Biochemist: The target is a phage portal protein from Clostridium, possibly just one domain of it.

Target sequence: MEFWFKDERTDGNELNKNQIFQLPVNPPTFEVQVGANNETFETEGLGEINIIGEKKLATITFSSFFPAQNYNFCVCTPRDDPYDYVWILDTFMHWRKPIRFIVTGTNINSLYSIENFTYKENAMSRDIEFTLSLKEYKKLS

Starting binder: NIYSEDYSLDEVLDIFDYFASRLRRYIREQARRARGMGRAARRRALRRIRSRAQLFGSLLRSFLSN

Structural biologist: All structures and binding changes here are computed, not measured, with each variant ranked by a model's assessment of its interface.

Biochemist: What does S51H do in the binder's second helix?

Structural biologist: It ranks far worse. Serine hydrogen-bonds to target R79, whereas histidine bonds to target D80, and binder R48 loses its hydrogen bond to that residue's backbone. The bulkier ring may crowd this target loop.

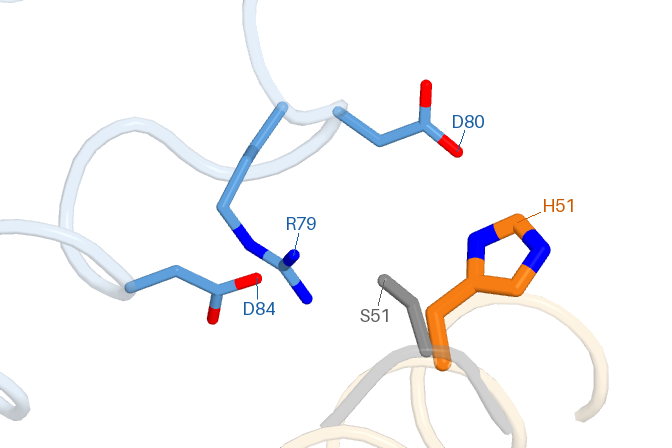
S51H beside target R79, D80 and D84, with the old side chain gray, the new one orange and target residues blue. These views use one predicted model apiece and draw its polar contacts as dashes; the description keeps to bonds found in a majority of the models.

Biochemist: And N1M, at the binder's N-terminus?

Structural biologist: That ranks better and becomes the best design so far. Neither residue touches the target consistently in this comparison, so the contacts don't explain the gain.

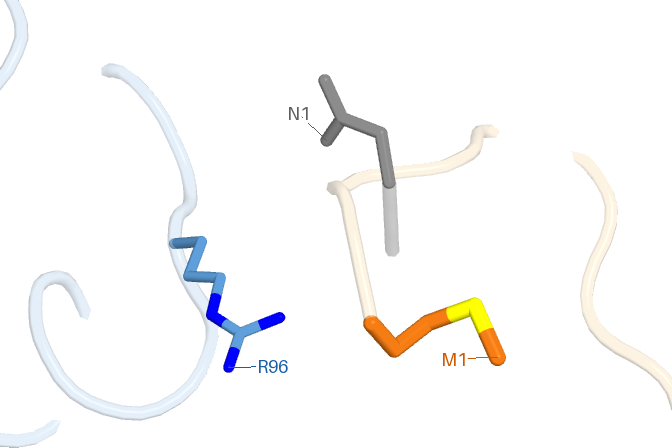
N1M near target R96, with the old binder overlaid on the new pose.

Biochemist: With M1 in place, what about N66Q at the other end?

Structural biologist: The ranking hardly moves. Asparagine grazes target R9 and the longer glutamine rests against it, but N66 stays.

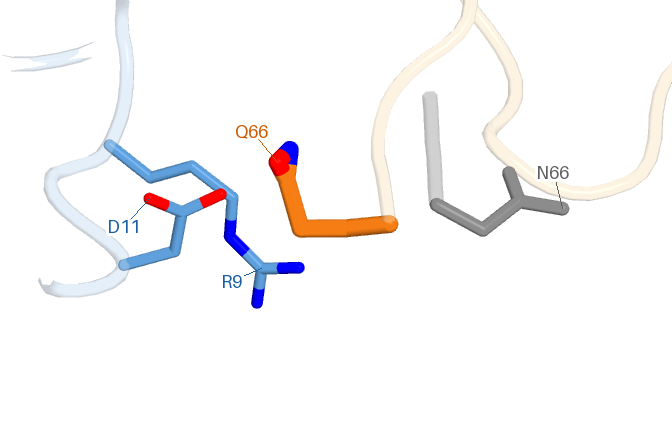
N66Q near target R9 and D11.

Biochemist: How do S51E and R52S fare together?

Structural biologist: Worse, and the binder shifts. Glutamate puts negative charge near target D84, while serine gives up arginine's salt bridges to target D81 and D84. Either mutation could be unfavorable beside this acidic patch.

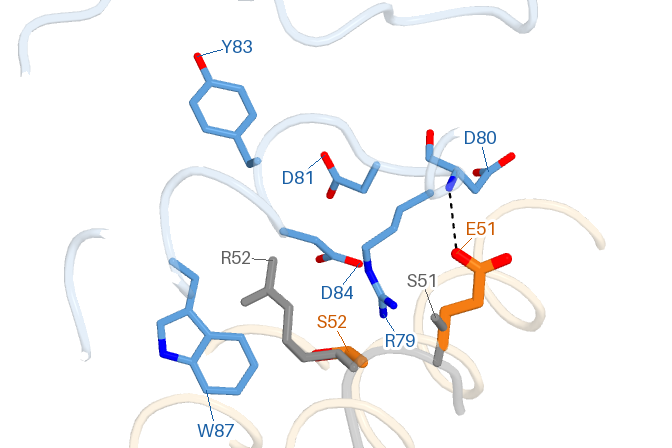
S51E and R52S with target R79, D80, D81, Y83, D84 and W87.

Biochemist: What about I15M with S51N?

Structural biologist: This pair ranks better, and both are carried forward. In the first helix, methionine lies against target W95 as isoleucine did. N51 retains the hydrogen bond from its backbone to target R79, and binder R44 gains a salt bridge to target D80. Neither mutation can be credited alone.

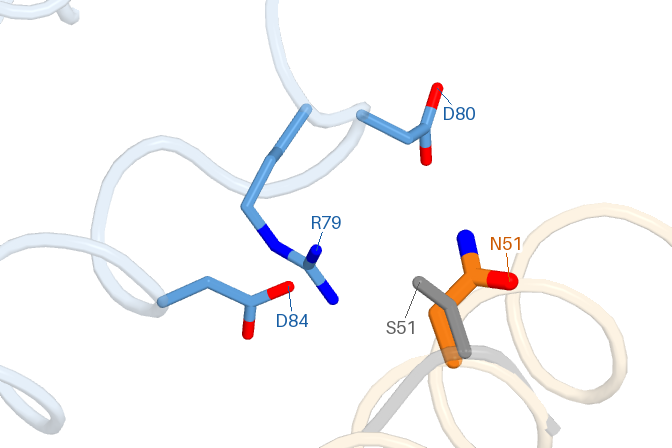
S51N beside target R79, D80 and D84.

Biochemist: How does N66Q do on this new background?

Structural biologist: It ranks about the same and is not kept. Asparagine touches target E8 and R9, glutamine only E8.

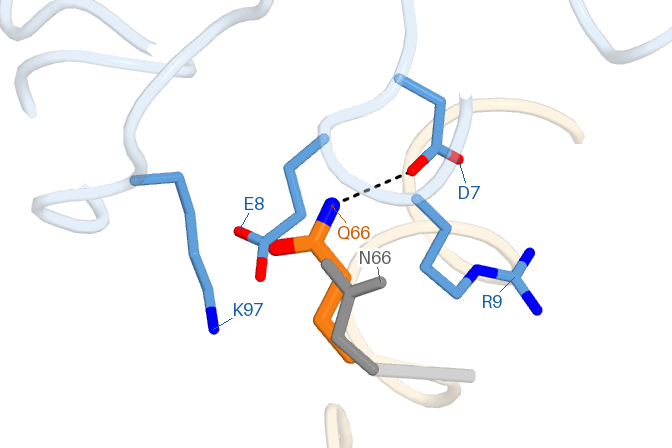
N66Q near target D7, E8, R9 and K97.

Biochemist: And N66Q combined with D14E in the first helix?

Structural biologist: No real change, so neither is adopted. The longer glutamate makes fuller contact with target W95 than aspartate did, while Q66 only brushes target R9.

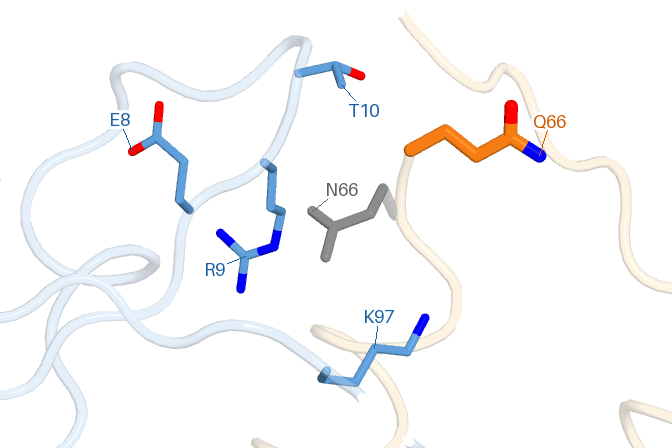
N66Q near target E8, R9, T10 and K97.

Biochemist: What happens with Y26N, further along that helix?

Structural biologist: The variant ranks far worse. Tyrosine leans on target D81 and hydrogen-bonds to it. Asparagine is also polar, but hardly reaches D81, which suggests that length matters here.

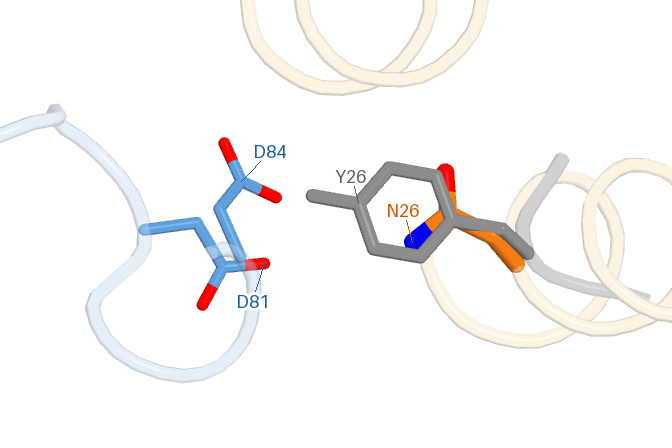
Y26N beside target D81 and D84.

Biochemist: What about F19R with L59N, one in each helix?

Structural biologist: Far worse, with a shifted pose. Both original side chains cover target W87 and T91. Arginine adds hydrogen bonds and a salt bridge to target D90, and asparagine bonds to target W95. Those polar contacts probably cannot compensate for removing hydrophobic groups from a largely nonpolar surface.

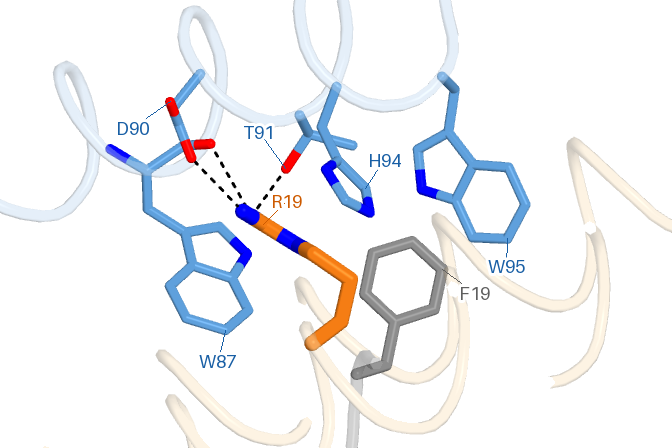
F19R among target W87, D90, T91, H94 and W95.

Biochemist: And S62Y with F63Q, near the end of the second helix?

Structural biologist: They rank far worse. Tyrosine touches target D7, R9 and N16 but lacks serine's hydrogen bond to D7. Phenylalanine nestles among target T91, F92, W95 and K97, while glutamine retains only the last two. Either loss could matter.

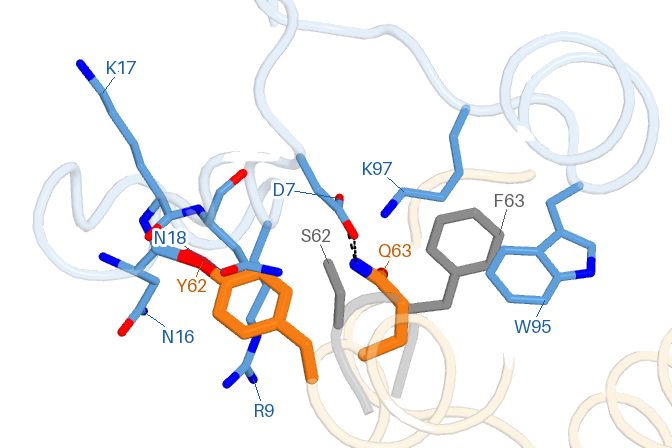
S62Y and F63Q with target D7, R9, N16, K17, N18, W95 and K97.

Biochemist: How does Y18W with F56S compare?

Structural biologist: It ranks better and takes over as the best design so far. Tryptophan keeps tyrosine's contacts with target T91, H94 and W95 and adds a hydrogen bond to H94. Position 56 only skims target W87 before and after. The indole is a plausible source of the gain, though no variant isolates it.

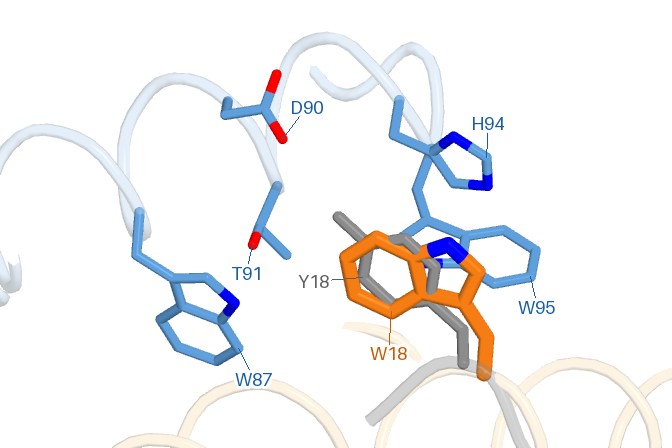
Y18W among target W87, D90, T91, H94 and W95.

Biochemist: From there, what do M15F and R44T do?

Structural biologist: The ranking gets far worse. Methionine touches target W95, and phenylalanine spreads onto target H94 too. Meanwhile, binder W18 loses its bond to H94 and its contact with W95, so the two rings may compete for space. Position 44 is marginal to target D80 either way.

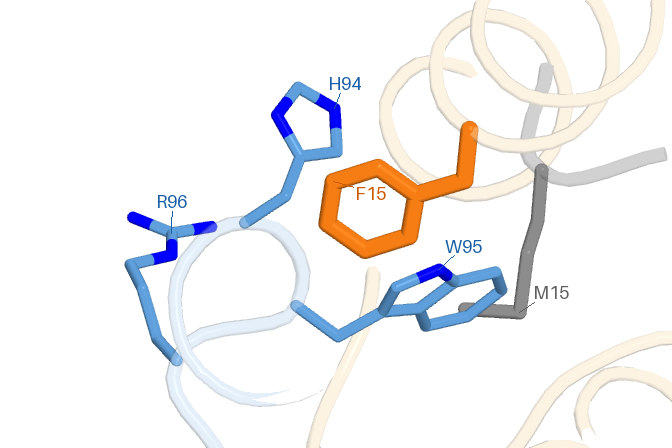
M15F beside target H94, W95 and R96.

Biochemist: What about R52Y alone?

Structural biologist: It ranks worse. Tyrosine still lies against target W87 but loses arginine's salt bridge to target D84. The site seems to want positive charge as well as bulk, which also fits the variant containing R52S.

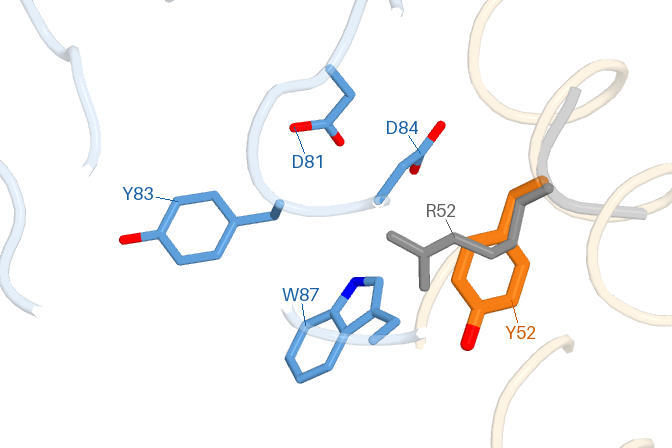
R52Y with target D81, Y83, D84 and W87.

Biochemist: And Y26E with N66Q?

Structural biologist: That variant comes out far worse. Glutamate replaces tyrosine's hydrogen bond to target D81 with a like charge nearby, and binder F19 and L59 lose contact with target W87. Q66 keeps target R9 but not E8. Since N66Q made little difference earlier, Y26E is the likely cause.

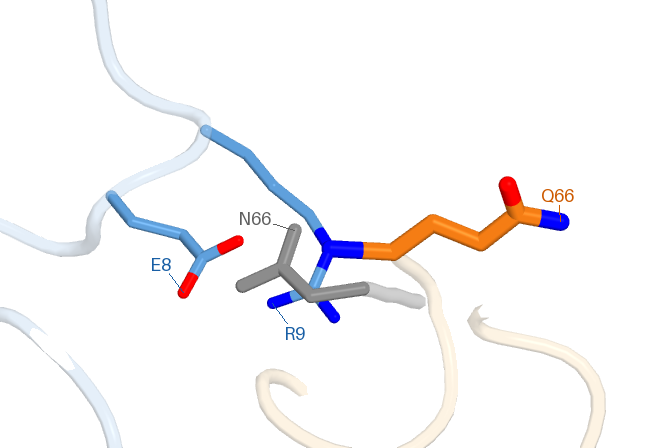
N66Q near target E8 and R9.

Biochemist: What does L59V do?

Structural biologist: It ranks roughly level, and leucine stays. Leucine touches target W87, T91 and F92, valine only W87, while binder R22 gains a salt bridge to target D90. A smaller hydrophobic side chain appears tolerable.

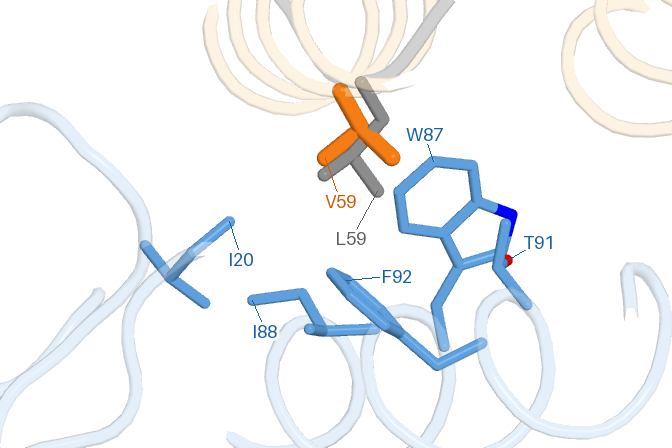
L59V among target I20, W87, I88, T91 and F92.

Biochemist: How about R47K with F63S?

Structural biologist: Together they rank worse. Lysine keeps the charge but not arginine's salt bridge to target D80. Serine hydrogen-bonds to target K97 but abandons phenylalanine's contacts with target T91, F92 and W95. Both could contribute.

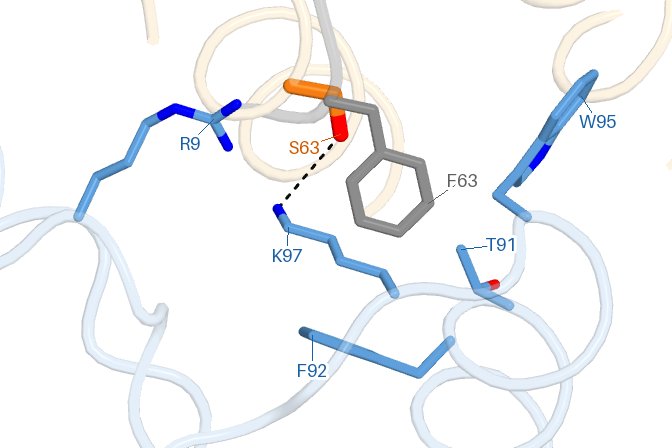
F63S with target R9, T91, F92, W95 and K97.

Biochemist: And F63R with N66W?

Structural biologist: These rank far worse. Arginine forms a salt bridge with target E8 but loses target T91 and F92. Tryptophan finds no lasting contact where asparagine touched target E8 and R9, and binder W18 loses its bond to target H94. Every variant replacing F63 ranks worse, suggesting that its ring matters, although each carries a second mutation.

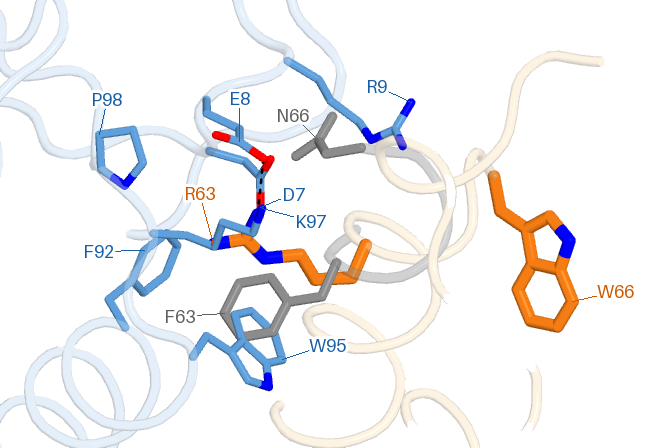
F63R and N66W with target D7, E8, R9, F92, W95, K97 and P98.

Biochemist: Which design is best overall?

Structural biologist: The one combining N1M, I15M, Y18W, S51N and F56S. It ranks far better than the start and has a confidently predicted interface, in which M1 now also touches target W95.

Final binder: MIYSEDYSLDEVLDMFDWFASRLRRYIREQARRARGMGRAARRRALRRIRNRAQLSGSLLRSFLSN

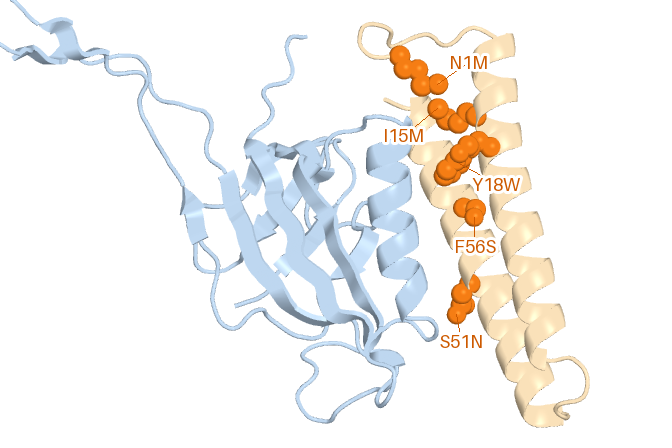
The final complex, with the target pale blue, the binder pale orange and side chains that differ from the start as orange spheres.

Biochemist: So what does this target want from a binder?

Structural biologist: The predictions favor hydrophobic cover over the target helix bearing W87, T91, F92 and W95. The binder supplies this through F19, L55, leucine or valine at 59, and F63, alongside a flexible M15 and a W18 that also hydrogen-bonds to target H94.

At the target's acidic D80, D81 and D84, they favor binder arginines at 47, 48 and 52, a long hydrogen-bond donor such as tyrosine at 26, and a small, neutral polar residue at 51. Binder Y7 and S62 add peripheral hydrogen bonds to target K97 and D7, respectively.

They disfavor negative charge facing the acidic patch, bulky rings at binder position 51 and probably 15, and polar replacements at 19, 59 or 63, even when these form new hydrogen bonds or salt bridges. The evidence for those hydrophobic positions comes mostly from paired mutations, so it is less certain for any one of them.